Q: The target is a DNA binding HTH domain-containing protein from Alphaproteobacteria, with this sequence: MEHWKEKLKKVRENKPPSPATLSQLVEAYLESNKEHLLCLNGLYELIVQGTERPLIELVLKKTRYNQSKAAVILGLNRNTLKKKMIALNLSKVRKKSD

The starting design is a 68-residue minibinder: SPLTYEEAKEIIKEATKEAFKEAKKEIKEVIKKEGKKGEKKIKKILKKVPLASQKAFEAAVANYLENQ

Folding the sequences together gives this model.
Amino acid sequence: MEHWKEKLKKVRENKPPSPATLSQLVEAYLESNKEHLLCLNGLYELIVQGTERPLIELVLKKTRYNQSKAAVILGLNRNTLKKKMIALNLSKVRKKSD
Amino acid sequence: SPLTYEEAKEIIKEATKEAFKEAKKEIKEVIKKEGKKGEKKIKKILKKVPLASQKAFEAAVANYLENQ
Repeated sequence: MEHWKEKLKKVRENKPPSPATLSQLVEAYLESNKEHLLCLNGLYELIVQGTERPLIELVLKKTRYNQSKAAVILGLNRNTLKKKMIALNLSKVRKKSD
Repeated sequence: SPLTYEEAKEIIKEATKEAFKEAKKEIKEVIKKEGKKGEKKIKKILKKVPLASQKAFEAAVANYLENQ
């Protein structure tokens, strides 16, 4: 058998568990719902919105809800960001932070 | 602290299980009250399961983003 495979296995066993990548989080979501795969209408939207909402919310918080600054950071034009905020139910978020 | 793959899978799996448990209760009530006429309501109830686990997925993504 190939010697290098055993070496890689030993290296991985001696390291602490790695943080999940974003791809692995998507895989975790799909695996957890595999019993309903035939009933998953709108899977694309579920994954995209599930990723976009926390991203947009984080950037909004860091810019103190300045949409112009958030749009620049996100690489979106302002109108696109506004449409996404409405679709993601973030358009009613106001500055309430300390 | 950053989530591992196994931790994220467990969190999302538990949210999915809980949503299913609640969906089964609602489906039983629809069948009891409406019988076979309730098929449309049952399909709507089942669609809630992936939405509930989406919230757990969003929390895992938020954790990922905060630790980048």

Where do they meet?

A: The binder's first helix lies along target residues Gln24 to His36. Its second covers a largely nonpolar surface that includes target Leu22, Leu25, Tyr29, Leu46 and Pro54. All structures and outcomes are computed rather than measured, with each change's effect inferred from a predicted interface.

Q: The first trial is Tyr64Glu, in the second helix, where the tyrosine rests on target Thr21, Leu22 and Leu25. Would it raise or lower binding relative to the parent, the best design so far?

A: Lower it sharply, by prediction, so Tyr64 stays. The variant cannot be placed reliably on the target. Most likely a charged carboxylate is a poor substitute for a ring covering two leucines.

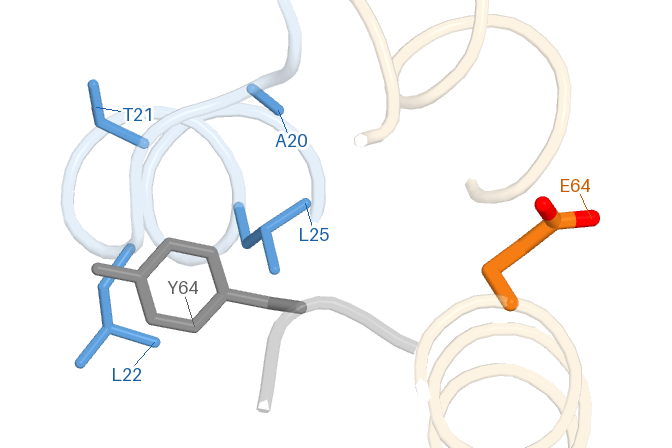
Tyr64Glu overlaid on the parent's pose, with the old side chain gray, the new one orange, and target Ala20, Thr21, Leu22 and Leu25 blue. Throughout, dashed lines are the polar contacts of just the one model drawn; some don't hold up in repeat predictions, and the text doesn't count them.

Q: Phe20Asp replaces a first-helix ring lying against target His36. Which way does affinity shift?

A: Predicted affinity rises, and this becomes the parent. Asp20 hydrogen-bonds to His36. Binder Thr16 also gains a hydrogen bond to target Ser32, while binder Tyr5 leaves target Ala28. A small polar group may suit the histidine's surroundings better than a ring.

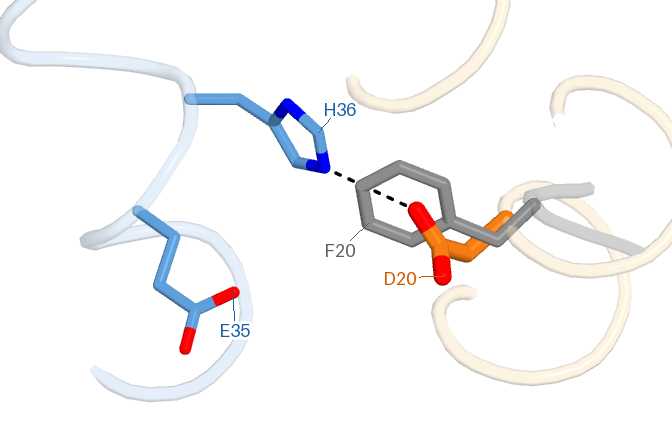
Phe20Asp beside target Glu35 and His36.

Q: In the same helix, Lys13 now only grazes target Ser32. Does Lys13Asn make a better binder?

A: Yes, it is predicted to, and it is carried forward. Asn13 hydrogen-bonds to Ser32, probably because a short polar side chain meets the nearby serine more readily than a long, flexible lysine.

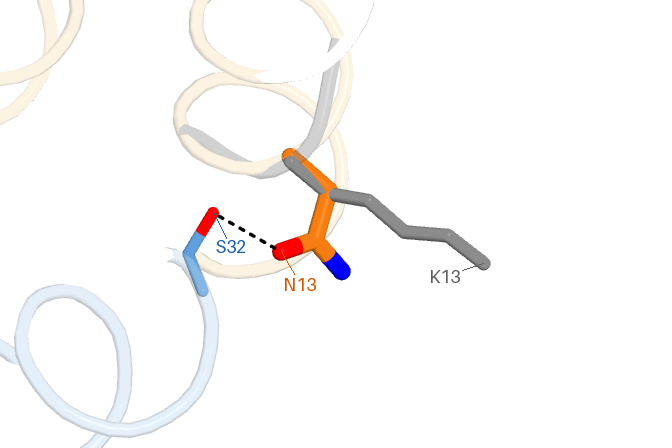
Lys13Asn beside target Ser32.

Q: Lys47, in the second helix, hardly reaches target Cys39. Should Lys47Arg be avoided?

A: Not necessarily; modelled binding is about the same, and the parent stays. Arg47 only brushes target Leu40 and Asn41, as fits a conservative swap at the rim. Binder Asp20 loses its hydrogen bond to target His36, so that bond alone may not explain the earlier gain.

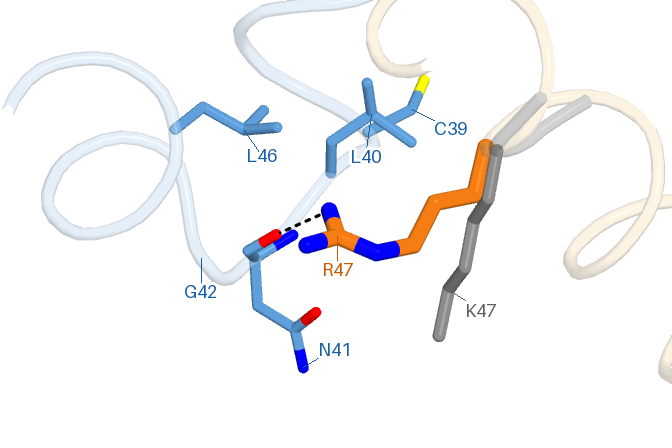
Lys47Arg with target Cys39, Leu40, Asn41, Gly42 and Leu46.

Q: Near the end of that helix, Leu65 sits against target Pro54 and Leu55. Is Leu65Gln neutral?

A: No, it is predicted to be very detrimental, and Leu65 stays. Gln65 still touches Leu55 and hydrogen-bonds to its backbone, and binder Phe57 picks up target Thr51, but the Pro54 contact goes. The new bond apparently cannot repay the loss of nonpolar cover.

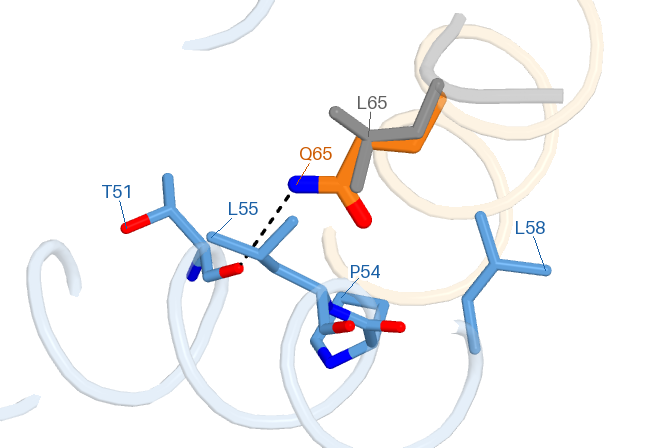
Leu65Gln with target Thr51, Pro54, Leu55 and Leu58.

Q: Phe57His + Leu65Met changes that leucine again, along with the second-helix ring nestled among target Leu25, Val26, Tyr29 and Gly50. Would binding rise or fall?

A: It is expected to fall steeply, and neither change is kept. No dependable bound arrangement emerges. A smaller, more polar histidine may fit that nonpolar site poorly, but its effect cannot be separated from the methionine's.

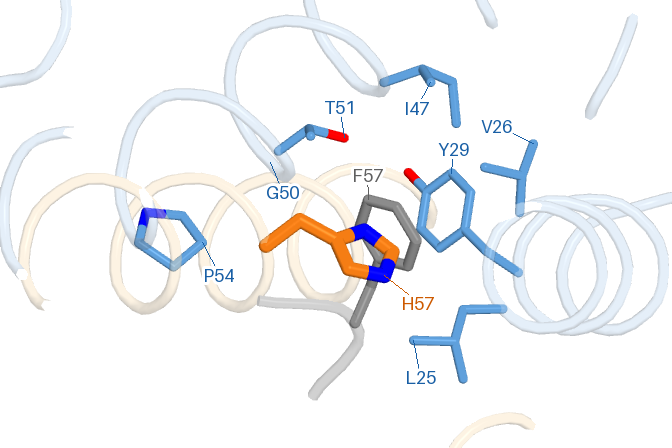
Phe57His overlaid on the parent's pose, with target Leu25, Val26, Tyr29, Ile47, Gly50, Thr51 and Pro54.

Q: Pro50, in the second helix, touches target Leu40, and its backbone hydrogen-bonds to target Tyr29. In which direction does Pro50Arg move affinity?

A: Downward in the prediction, so Pro50 stays. Arg50 instead bonds to the backbone of target Asn41 and lies against target Leu46. Binder Tyr5 and Ile12 gain contacts, but Thr16 and Asp20 lose their hydrogen bonds to the target. Losing proline's compact fit may alter how both helices sit.

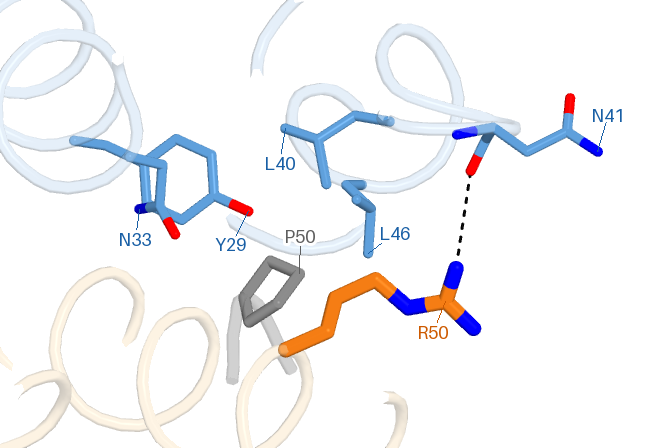
Pro50Arg with target Tyr29, Asn33, Leu40, Asn41 and Leu46.

Q: In the first helix, Tyr5 contacts target Gln24; in the second, binder Leu46 skims target His36 and Cys39. Is Tyr5Trp + Leu46Phe a better binder than the parent?

A: No, they are predicted to be on par, and the parent stays. Trp5 keeps the Gln24 contact, Phe46 settles against His36, and binder Lys47 reaches target Leu40. Extra bulk at these edges seems to add little, though the two changes could offset each other.

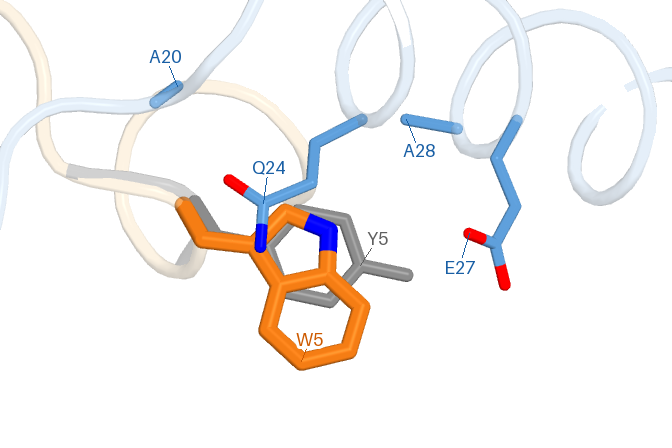
Tyr5Trp with target Ala20, Gln24, Glu27 and Ala28.

Q: The parent's Asp20 hydrogen-bonds to target His36. Should Asp20Tyr be avoided?

A: Yes, computed binding drops, so Asp20 remains. Tyr20 leans on His36 without the hydrogen bond, and binder Phe57 gains contact with target Thr51. Both phenylalanine and tyrosine trail aspartate here, suggesting a preference for small size or negative charge.

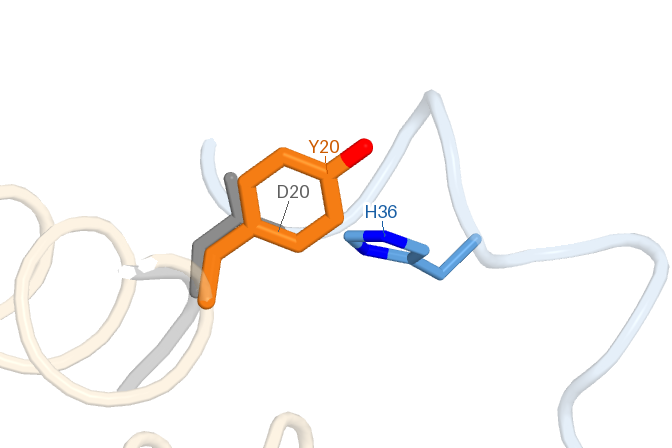
Asp20Tyr beside target His36.

Q: Asn13Asp + Leu46Lys changes the asparagine bonded to target Ser32 and the binder leucine skimming target His36 and Cys39. Is the pair neutral?

A: No, it is predicted to be beneficial, and both changes enter the parent. Asp13 keeps the Ser32 bond, Lys46 only grazes His36, and binder Tyr5 regains target Ala28. Aspartate may accept the bond more strongly, or lysine may suit an exposed edge, but neither can be credited alone.

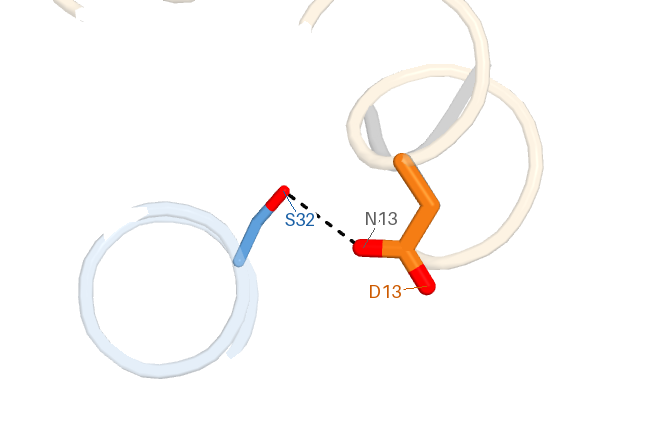
Asn13Asp beside target Ser32.

Q: Thr16, in the first helix, both presses against target Ser32 and hydrogen-bonds to it. Would Thr16Ala raise or lower binding?

A: Lower it greatly, the prediction says, so Thr16 stays. Ala16 scarcely reaches Ser32, and binder Pro50 loses target His36, although binder Tyr5 gains target Glu27. Threonine probably supplies both the hydroxyl and the bulk needed to meet the serine closely.

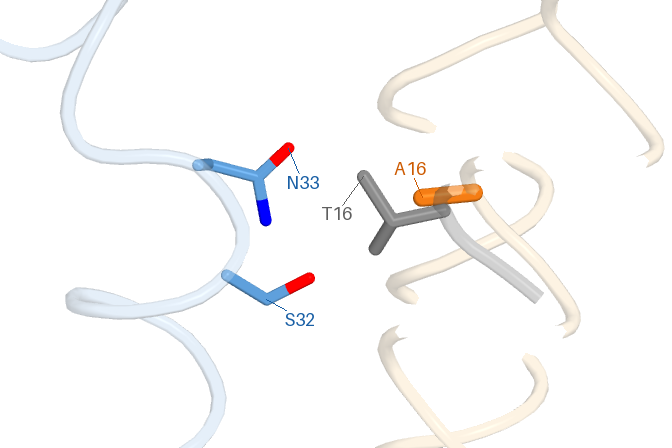
Thr16Ala with target Ser32 and Asn33.

Q: Glu66, near the binder's C-terminus, makes only glancing contact with target Leu58. Which way does Glu66His shift affinity?

A: Neither way; predicted affinity is about unchanged, and the parent stays. His66 is just as loosely engaged with Leu58, which suggests that this position contributes little.

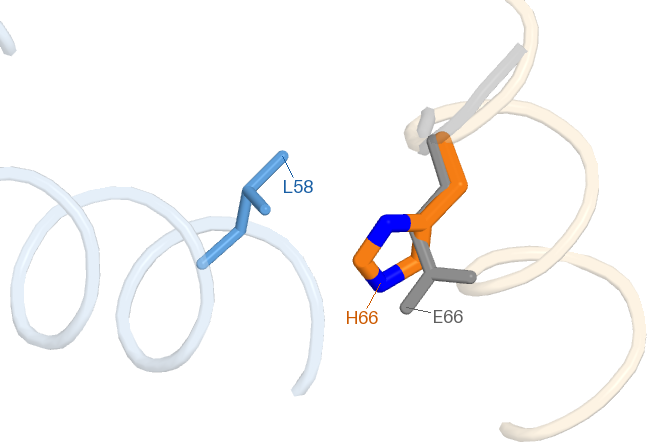
Glu66His beside target Leu58.

Q: Val61, in the second helix, fits among target Leu22, Thr51 and Pro54. Does Val61Ser give a better binder?

A: No, a far poorer one is predicted, and Val61 stays. Ser61 retains only Thr51. Binder Gln54, Phe57 and Glu58 gain contacts, but the small polar serine probably leaves a nonpolar hollow underfilled.

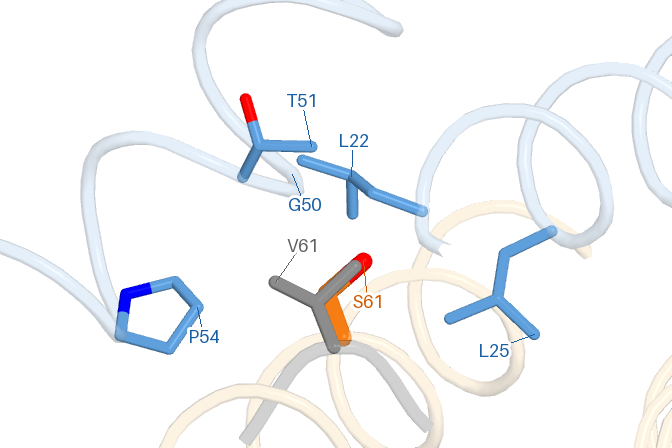
Val61Ser with target Leu22, Leu25, Gly50, Thr51 and Pro54.

Q: Glu6Gly + Val61Glu changes the same valine and a first-helix glutamate with no consistent target contact. Should this pair be avoided?

A: Yes, modelled binding drops heavily, and it is not kept. The variant has no trustworthy placement. Burying a charge at position 61 is a plausible cause, consistent with the serine result, though glycine could also weaken the first helix.

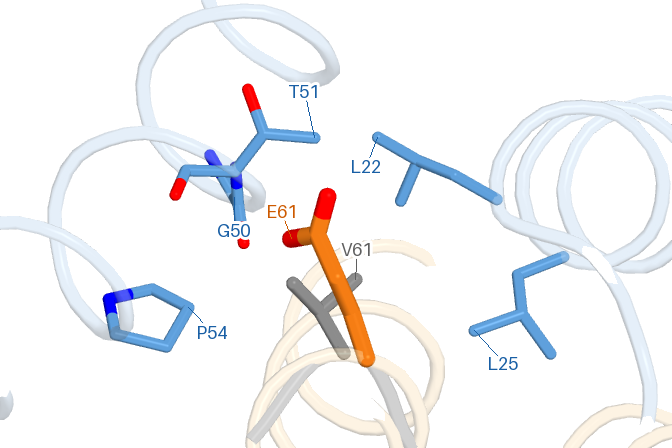
Val61Glu overlaid on the parent's pose, with target Leu22, Leu25, Gly50, Thr51 and Pro54.

Q: Leu51, in the second helix, lies against target Leu46. Is Leu51Phe neutral?

A: No, it is predicted to be detrimental, so Leu51 stays. Phe51 touches the same residue, and the contacts do not explain the drop.

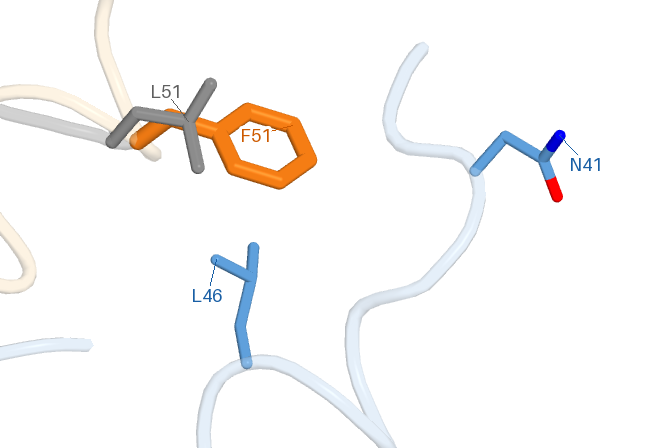
Leu51Phe with target Asn41 and Leu46.

Q: Pro2, in the binder's opening loop, rests on target Pro19. Would Pro2Ala raise or lower binding?

A: Neither; binding is expected to be about the same, and the parent stays. Ala2 still meets Pro19, so this contact does not seem to require the binder's proline ring.

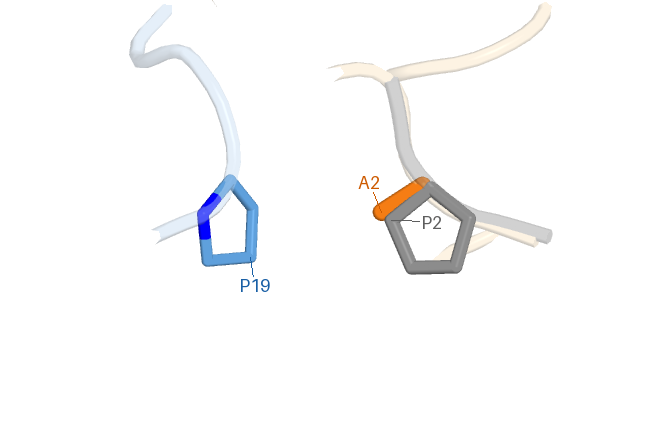
Pro2Ala beside target Pro19.

Q: In that loop, Leu3 forms a backbone-to-backbone hydrogen bond with target Ala20. Binder Pro50 bonds to target Tyr29 and touches target His36 and Leu40. Where does Leu3Tyr + Pro50Val take affinity?

A: Downward, by prediction, and neither is kept. Tyr3 preserves the backbone bond, but Val50 retains only Leu40. Binder Val49 loses target His36, while binder Ser53 and Gln54 gain contact with target Tyr29. Losing proline may be responsible, as with arginine, but this trial does not isolate it.

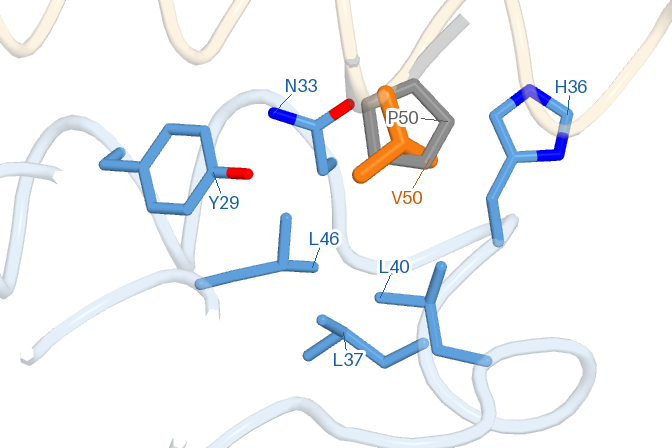
Pro50Val with target Tyr29, Asn33, His36, Leu37, Leu40 and Leu46.

Q: Which design is best overall?

A: The one carrying Lys13Asp + Phe20Asp + Leu46Lys relative to the start. It is predicted to bind far better than the starting design, with a confidently modelled interface.

Its sequence is: SPLTYEEAKEIIDEATKEADKEAKKEIKEVIKKEGKKGEKKIKKIKKKVPLASQKAFEAAVANYLENQ

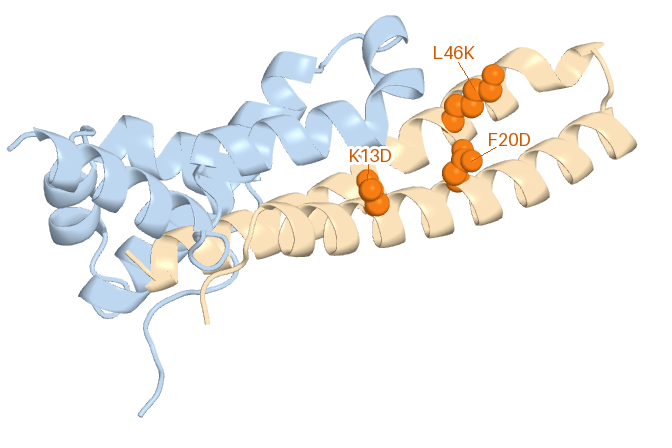
The final complex, with the target pale blue, the binder pale orange and the side chains that differ from the start as orange spheres.

Q: What does this target want from a binder?

A: The predictions favor a nonpolar face on the second helix: valine at 61, an aromatic ring at 64 and leucine at 65, covering target Leu22, Leu25, Pro54 and Leu55. Binder Phe57 appears to belong with them, although it is changed only in a pair. Further along this helix, they favor keeping Pro50 near target Tyr29 and Leu40, and leucine over phenylalanine at 51.

On the first helix, they favor short polar side chains: Thr16 and asparagine or aspartate at 13, hydrogen-bonding to target Ser32. Aspartate is also preferred at 20, though its bond to target His36 is not among the final design's contacts.

The changes to avoid, by these predictions, are polar or charged groups on the nonpolar face, alanine at 16, aromatic rings at 20 and replacement of Pro50. The swaps tried at binder positions 2, 47 and 66, and the larger rings paired at 5 and 46, leave predicted binding about where it is.